# Antibody swaps against a bacterial ABM domain-containing protein

A lysine on one helix of the target, a bacterial ABM domain-containing protein, reached between the heavy and light chains of the starting antibody Fv. All structures and binding changes here came from a model evaluating predicted interfaces, not from measurement.

Target sequence: MVTHLHVGFKIKNYEQWKQGYDASAKLRKASGEISFQVFRNVDDPNTVTVLSAQKSAEKVQAFLDSPDLKARMKAAGIIEMGRMLIMEQMDSGTH

Starting Fv: VH: QVQLQESGPGLVKPSETLSLTCSISGVSIDGRFWSWIRQSPGKGLEWIGYIYDDESTNYNPSLKSRLTISVDTSKNQFSLKITSVTAADTAVYYCASERVTVSETESYWGQGTPVTVSS VL: EIVLTQSPATLSVSPGGRASLSCRASQSFVLWISWYQQKPGQAPRLVIYGTSSRATDISPRFSGSRSGTDFNLTISRMQSGDFAVYFCQQTGSKSETFGQGTKLEIK

Co-folded model of the target and the binder:
Amino acid sequence: MVTHLHVGFKIKNYEQWKQGYDASAKLRKASGEISFQVFRNVDDPNTVTVLSAQKSAEKVQAFLDSPDLKARMKAAGIIEMGRMLIMEQMDSGTH
Amino acid sequence: QVQLQESGPGLVKPSETLSLTCSISGVSIDGRFWSWIRQSPGKGLEWIGYIYDDESTNYNPSLKSRLTISVDTSKNQFSLKITSVTAADTAVYYCASERVTVSETESYWGQGTPVTVSS
Amino acid sequence: EIVLTQSPATLSVSPGGRASLSCRASQSFVLWISWYQQKPGQAPRLVIYGTSSRATDISPRFSGSRSGTDFNLTISRMQSGDFAVYFCQQTGSKSETFGQGTKLEIK
């Protein structure tokens, strides 16, 4: 069952954060990430939200608990990380 | 042990399609990134792209419009096609396997196969 | 695009000596690189990943480090099998890039 992850960050610099995020792409893919969306707050461009689709909740939990993930986030210039939410998609659409 | 072997024509005419196959032994396709990389005297090492075990792909943007990477799990092989080749596509072509976890990265390359684009 | 610039182009070292190879990233935010060794007529072989972690079966004589945008590969007590071309590499979500190489040759 596809699971969704929501997480927000306060960051020092978007280019710094994005390079670190991009450098983790293979690790996230290998840990079950299907897709991702990155959003910048228009009123506070150093606030970022990531939404991702994940193959399983089990792999998501193992990924979130990894010490190597925490080291990567610090190196990417994350000042503050919001509570990670593990979510089920209930609807989607386009008009 | 992981072993990769490239195969395909060593000579391709300009404007035609370069087509290569990588035969995989010692591991299954699952859980690994399957990449193509090429090496030329003038440009060194250039990443072409990869395919993951779910058939999702990521291509070098400069080559993307001409690339197809595909996998055949029944034959334990993956392949590369580059359309509309020119002399700039002359290189030694490598296939490679990469396993990435939170704690380690493993990388294994084939021996490489030279491809010349010439009339 | 991130450019990796290696220096020197050629480094001459006596057997038993110590080599230090440099890779400079064009962006100050580059976090992780890999180092590959390539001997004549052979495919590249992964030596270092994650900037400082040795790949499987790589001698502890090999070490990697970072200072800002500068990444270094250090090889101590050079042996005959260590004379090769070395490439650094970085990975992004859209592409992967390699440095142009440093040839490590016997002095």

Binder residues carry H: or L: for the heavy or light chain, numbered sequentially along each chain. Target residues have no prefix.

That lysine, K26, formed salt bridges with H:E98 and L:E96 and lay against H:F33, H:Y50, H:V100 and L:T91. H:D54 paired with K29 and K55, while the light chain reached along the helix to D22 and Q19. The starting Fv served as the first lead.

## Candidate 1: H:S103K, L:L31F, L:G92S

With H:S103K, L:L31F and L:G92S, predicted affinity held level, and the lead stayed. In CDR-H3, serine had grazed D68, but lysine found no stable partner. The CDR-L1 phenylalanine met A75 as leucine had, and the CDR-L3 serine turned a faint contact with D22 into packing. L:K94 also came near the like-charged K18.

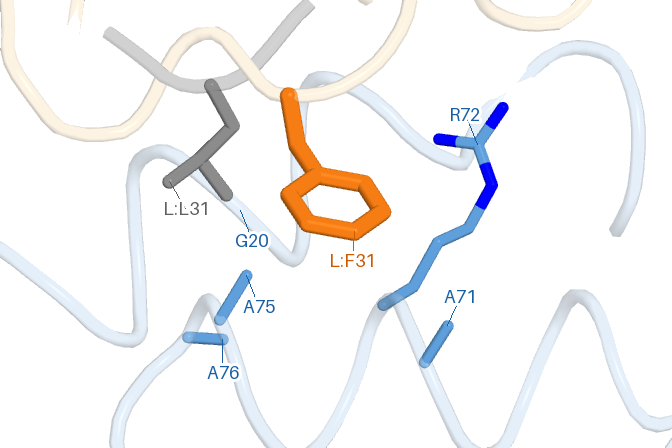
L:L31F near R72 and A75, with the old side chain gray, the new one orange and target residues blue. In every panel, a dashed line is a polar contact in that particular model; the description keeps to bonds found in a majority of the models.

## Candidate 2: H:Y52V, L:T91Y, L:S93T

H:Y52V, L:T91Y and L:S93T together ranked far lower. Previously, H:Y52 in CDR-H2 had rested on K29, while in CDR-L3 L:T91 touched K26 and L:S93 hydrogen-bonded to D22. No reliable pose emerged. A tyrosine may have crowded K26, but no swap was isolated.

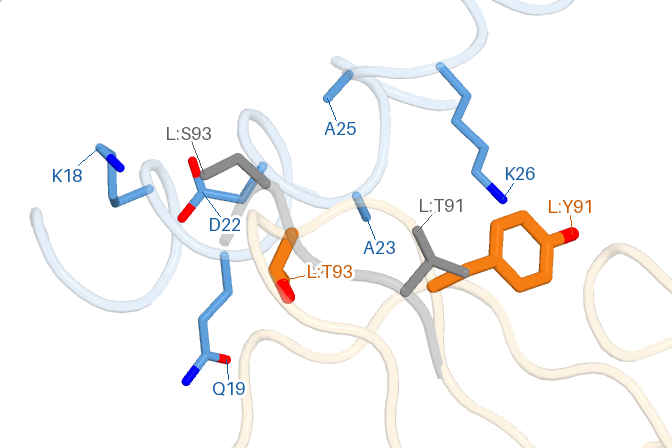
L:S93T and L:T91Y overlaid on the earlier pose, near D22 and K26.

## Candidate 3: H:E98M

H:E98M alone was predicted to be very harmful. The CDR-H3 glutamate had both packed against K26 and formed a salt bridge with it; with methionine, the model could not place the antibody confidently. Methionine offers similar reach without charge, suggesting that the enclosed lysine needed this acidic partner.

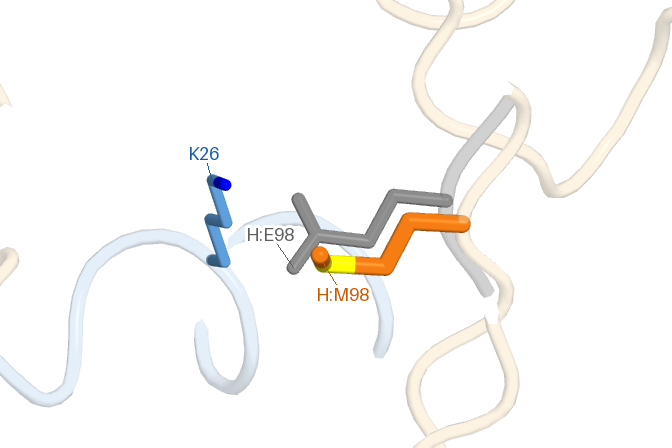
H:E98M overlaid on the earlier pose, beside K26.

## Candidate 4: L:T91S

L:T91S was predicted to be harmless, but did not displace the current lead. Without threonine's methyl group, this CDR-L3 residue only brushed K26, D22 and A23. New hydrogen bonds to Q19, from L:Q27 and the L:F29 backbone, may have compensated.

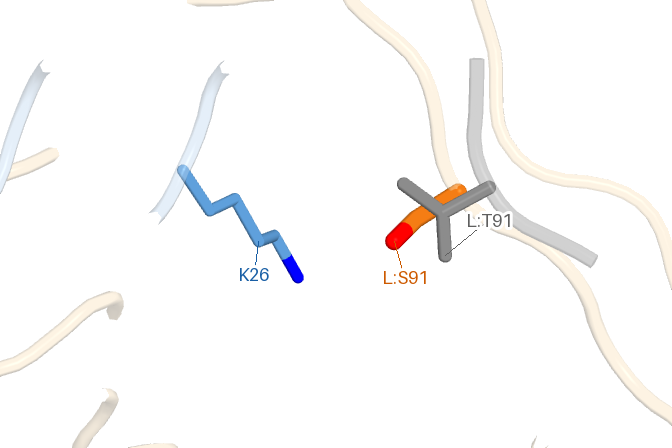
L:T91S beside K26.

## Candidate 5: H:Y52T, L:F29Y, L:S93Y

Predicted affinity rose with H:Y52T, L:F29Y and L:S93Y, and all three were carried forward. In CDR-L3, L:Y93 gave up serine's side-chain hydrogen bond to D22 but kept the backbone one and extended its packing to A25 and F36. In CDR-L1, L:Y29 still covered E15, Q16 and Q19, though not N13. H:T52 only grazed K29, and H:S56 lost its hydrogen bond there. The added nonpolar contact of L:Y93 was a plausible, unisolated source of the gain.

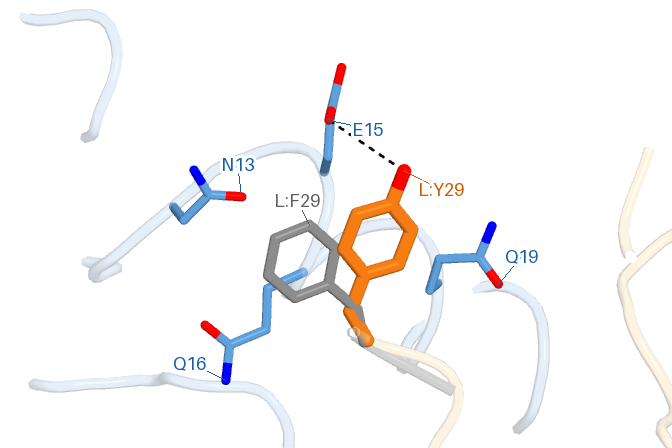
L:F29Y against N13, E15, Q16 and Q19.

## Candidate 6: H:V102A

H:V102A ranked about level with the current lead and was not kept. The CDR-H3 valine had nestled against L27, F63 and S66, whereas alanine just skimmed L27 and D68. L:Y29 also slipped off Q19. The valine's packing apparently contributed little.

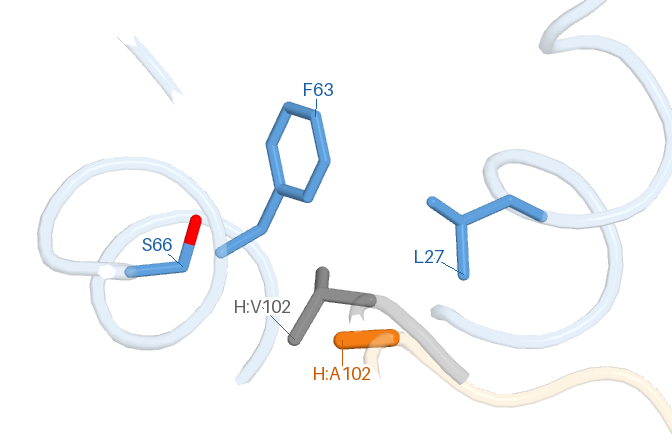
H:V102A near L27, F63 and S66.

## Candidate 7: H:F33W

Predicted affinity fell sharply with H:F33W. The CDR-H1 phenylalanine had lain across K26, K29 and A30, and tryptophan yielded no dependable pose. A flat ring suits the hydrocarbon stems of lysines, but the larger indole probably did not fit.

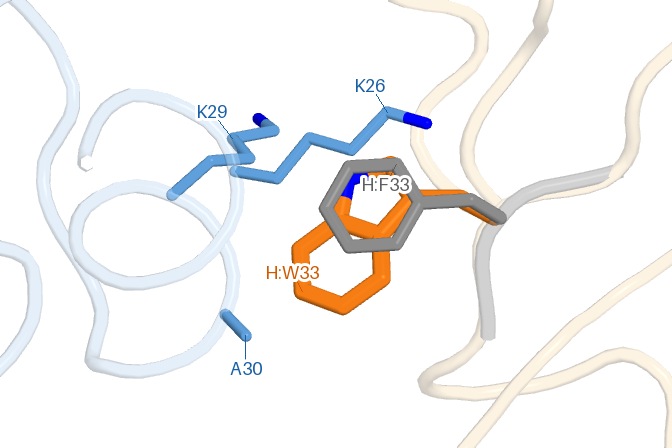
H:F33W overlaid on the earlier pose, near K26, K29 and A30.

## Candidate 8: H:F33Y

H:F33Y was also far inferior by the score. Tyrosine kept the contacts with both lysines and added a hydrogen bond to the K26 backbone, but lost A30. Across the interface, L:Y93 lost its backbone bond to D22 and its contact with A25. Even a hydroxyl's extra bulk may have shifted the antibody, costing more than the new bond returned.

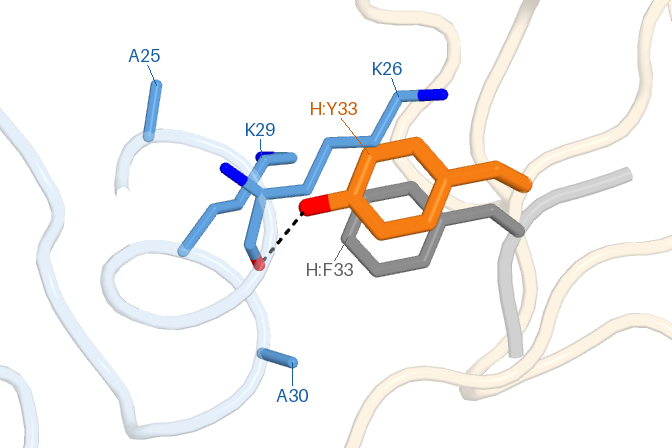
H:F33Y among A25, K26, K29 and A30.

## Candidate 9: H:V102A, L:L31N, L:G92S

The combination of H:V102A, L:L31N and L:G92S ranked higher and became the current lead. H:A102 again made only glancing contacts, L:N31 took over leucine's contact with A75, and L:S92 settled against D22. H:V100 gained packing on K26, while L:W32 lost it on A23. Only the asparagine had not already appeared in a neutral candidate, but the swaps may have worked jointly, and the contacts did not settle the cause.

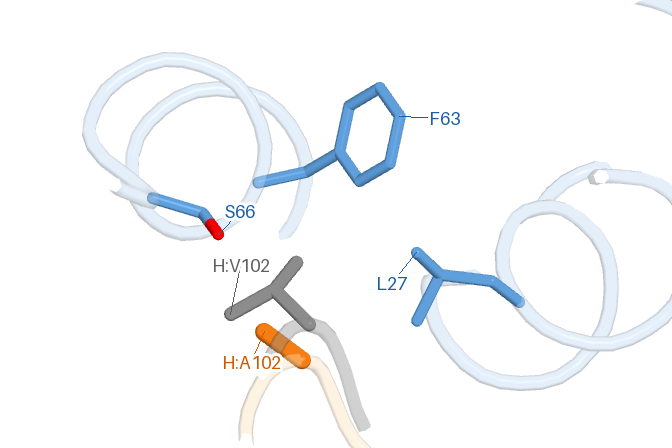
H:V102A shown with L27, F63 and S66.

## Candidate 10: L:S92A

L:S92A left predicted affinity essentially unchanged, so serine stayed. Alanine sat against D22 as serine had, although neighboring L:T91 lost its packing on K26. The hydroxyl seemed dispensable at this CDR-L3 position.

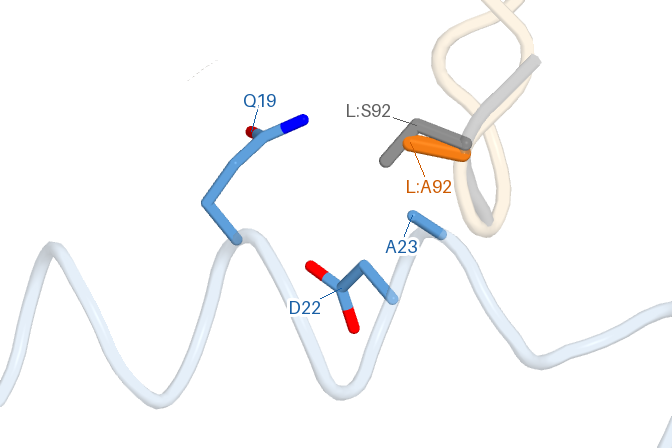
L:S92A near Q19, D22 and A23.

## Candidate 11: H:A102Q, L:Y29H, L:E96G

H:A102Q, L:Y29H and L:E96G sent predicted affinity steeply down, with no trustworthy pose. H:A102 had hardly engaged the target, but L:Y29 had covered N13, E15, Q16 and Q19, and L:E96 in CDR-L3 had formed a salt bridge with K26. Losing that charge was a likely cause, by analogy with H:E98M, though it was not tested alone.

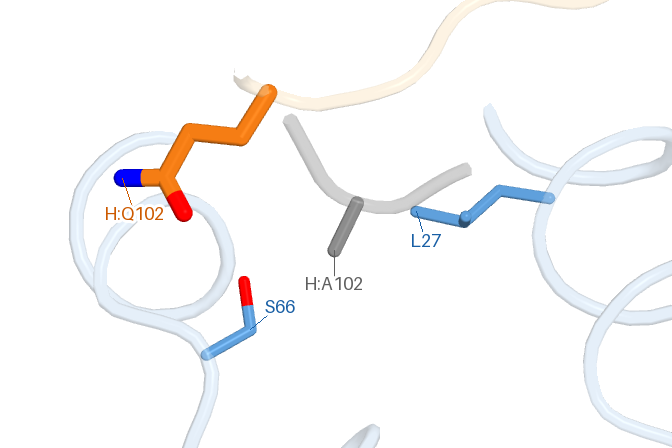
H:A102Q overlaid on the earlier pose, near L27 and S66.

## Candidate 12: H:T101E, L:Q27N, L:S92V

A candidate bearing H:T101E, L:Q27N and L:S92V ranked far below the current lead. H:E101 in CDR-H3 grazed L27 as threonine had, and L:N27 in CDR-L1 stayed peripheral, brushing E15 as well as Q19. L:V92 touched A23 in addition to D22. L:T91 lost its packing on K26, but that had been tolerated before. These modest changes did not explain the drop.

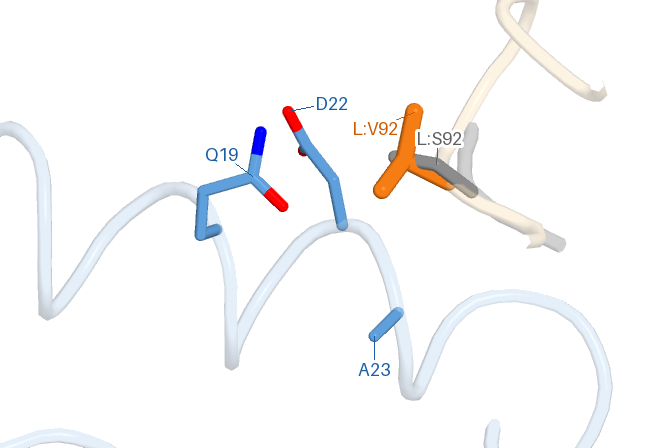
L:S92V near Q19, D22 and A23.

## Candidate 13: H:F33Y, H:V100W, H:A102H

H:F33Y, H:V100W and H:A102H were jointly predicted to be very harmful, and the pose became uncertain. All three added bulk: at the ring over K26, K29 and A30, at the CDR-H3 valine against K26 and L27, and at the lightly engaged alanine. H:F33Y had been damaging alone, so little could be inferred about the other two.

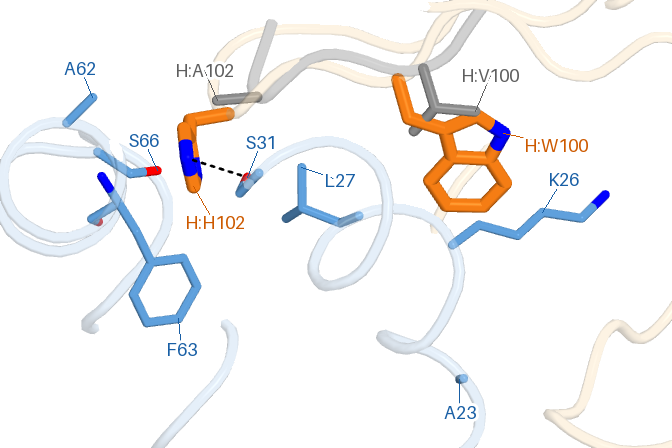
H:A102H and H:V100W near K26, L27, F63 and S66.

## Candidate 14: H:S56D, H:E98K, L:Y29E

With H:S56D, H:E98K and L:Y29E, predicted affinity fell heavily, and no convincing complex formed in the model. H:S56 in CDR-H2 had only skimmed K29. The other swaps put lysine where glutamate had paired with K26, and glutamate where tyrosine had covered E15 and its neighbors. Either like-charge pairing could have been repulsive.

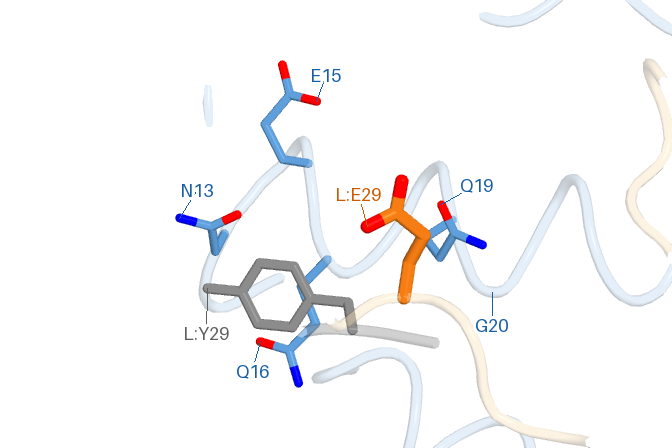
L:Y29E overlaid on the earlier pose, near N13, E15, Q16 and Q19.

## Candidate 15: H:Y50Q, H:D54N, L:Y29L

The set H:Y50Q, H:D54N and L:Y29L proved far inferior by the score, again without a reliable pose. CDR-H2 gave up both a ring against K26 and the charge that bridged K29 and K55, while CDR-L1 lost its ring over the N13 to Q19 patch. Any of these losses could have mattered.

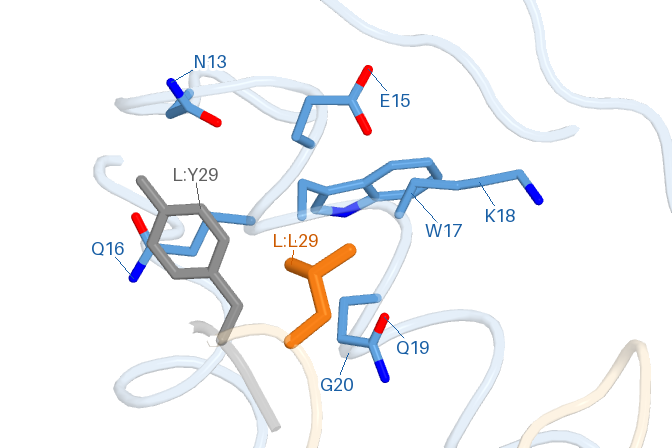
L:Y29L overlaid on the earlier pose, near N13, E15, Q16 and Q19.

## Candidate 16: L:S95G

L:S95G was predicted to be helpful and entered the current lead. Neither serine nor glycine at this CDR-L3 position made lasting contact with the target. H:F33 lost its packing on A30, L:N31 loosened from A75, and L:K94 approached K18, none of which explained the gain. Glycine's backbone freedom may have eased the loop between L:Y93 and L:E96.

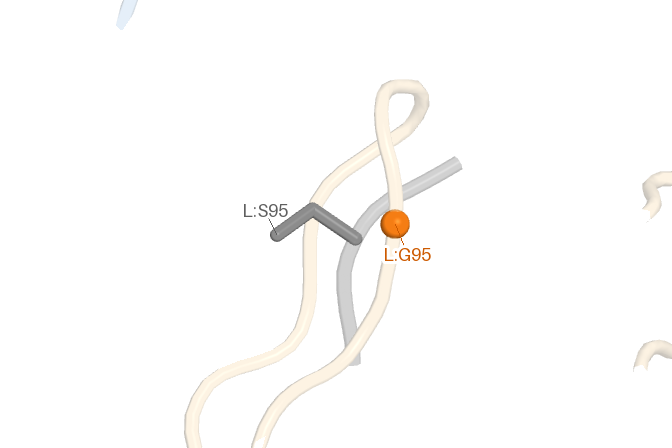
L:S95G, with no target residue close enough to be drawn.

## Candidate 17: H:T52F, L:Y29G, L:N31S

H:T52F, L:Y29G and L:N31S ranked lower than the current lead. H:F52 added A30 to threonine's contact with K29, and L:S31 grazed A75 as asparagine had. L:G29 only brushed Q16, Q19 and G20, leaving tyrosine's patch largely uncovered. H:D54 lost its salt bridge to K29. A new bridge from H:E55 to K55 and packing of L:I2 on Q19 apparently did not offset these losses.

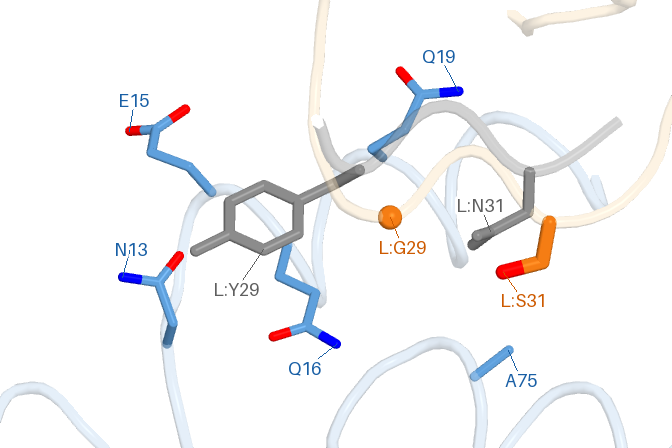
L:Y29G and L:N31S with N13, E15, Q16, Q19 and A75.

## Candidate 18: H:F33E, H:T52D, H:D54W

Predicted affinity dropped far with H:F33E, H:T52D and H:D54W, and the model found no secure placement. Two acids replaced side chains that had packed against K26 or K29, while tryptophan removed the salt bridges to K29 and K55. Adding negative charge near the lysines apparently could not replace well-placed packing and pairing.

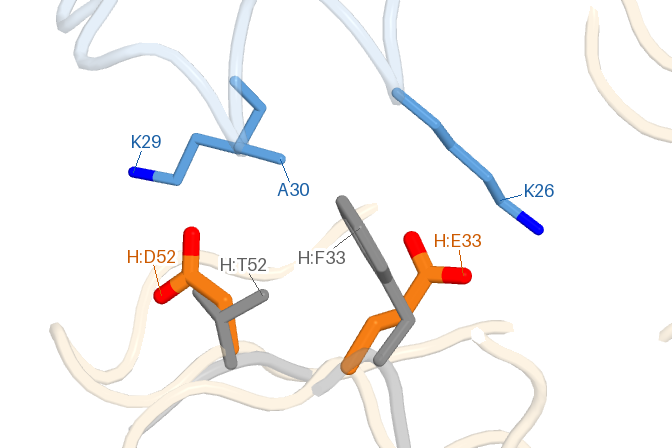
H:F33E and H:T52D overlaid on the earlier pose, near K26, K29 and A30.

## The final design

Candidate 16 was the best overall, ranking far above the start with a confidently predicted interface. It carried H:Y52T, H:V102A, L:F29Y, L:L31N, L:G92S, L:S93Y and L:S95G.

Final Fv: VH: QVQLQESGPGLVKPSETLSLTCSISGVSIDGRFWSWIRQSPGKGLEWIGYITDDESTNYNPSLKSRLTISVDTSKNQFSLKITSVTAADTAVYYCASERVTASETESYWGQGTPVTVSS VL: EIVLTQSPATLSVSPGGRASLSCRASQSYVNWISWYQQKPGQAPRLVIYGTSSRATDISPRFSGSRSGTDFNLTISRMQSGDFAVYFCQQTSYKGETFGQGTKLEIK

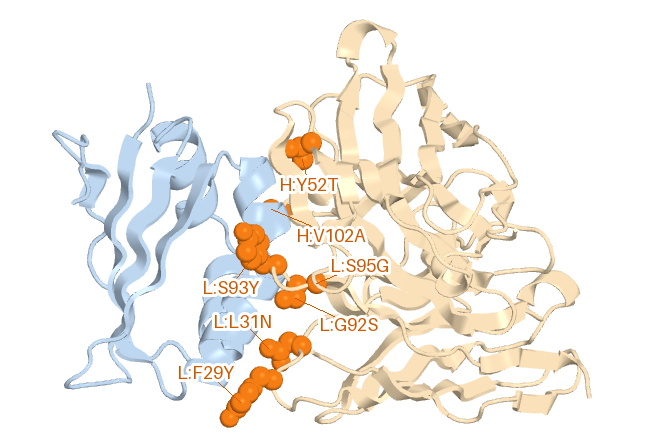
The whole final complex, with the target pale blue, the binder pale orange and side chains that differ from the start as orange spheres.

## What this target wants

The predictions favor enclosing K26 with two acids, H:E98 and L:E96, and packing its stem with H:F33, H:Y50 and H:V100. The single-swap evidence was strongest for glutamate at H:98 and phenylalanine at H:33. Support for L:E96, H:Y50 and H:V100, and for the H:D54 bridges to K29 and K55, came only from contacts and combined swaps.

On the light chain, the favored design had an aromatic ring at L:29 over the N13 to Q19 patch, and tyrosine at L:93 reaching A25 and F36 while its backbone bonded to D22. Glycine was preferred to serine at L:95, and small residues were tolerated at L:91, L:92 and H:102.

The predictions argue against enlarging H:F33, even for an extra hydrogen bond, and against neutralizing or reversing the acids that face the lysines. Less certainly, they also disfavor adding bulk around K26 and stripping the ring from L:29.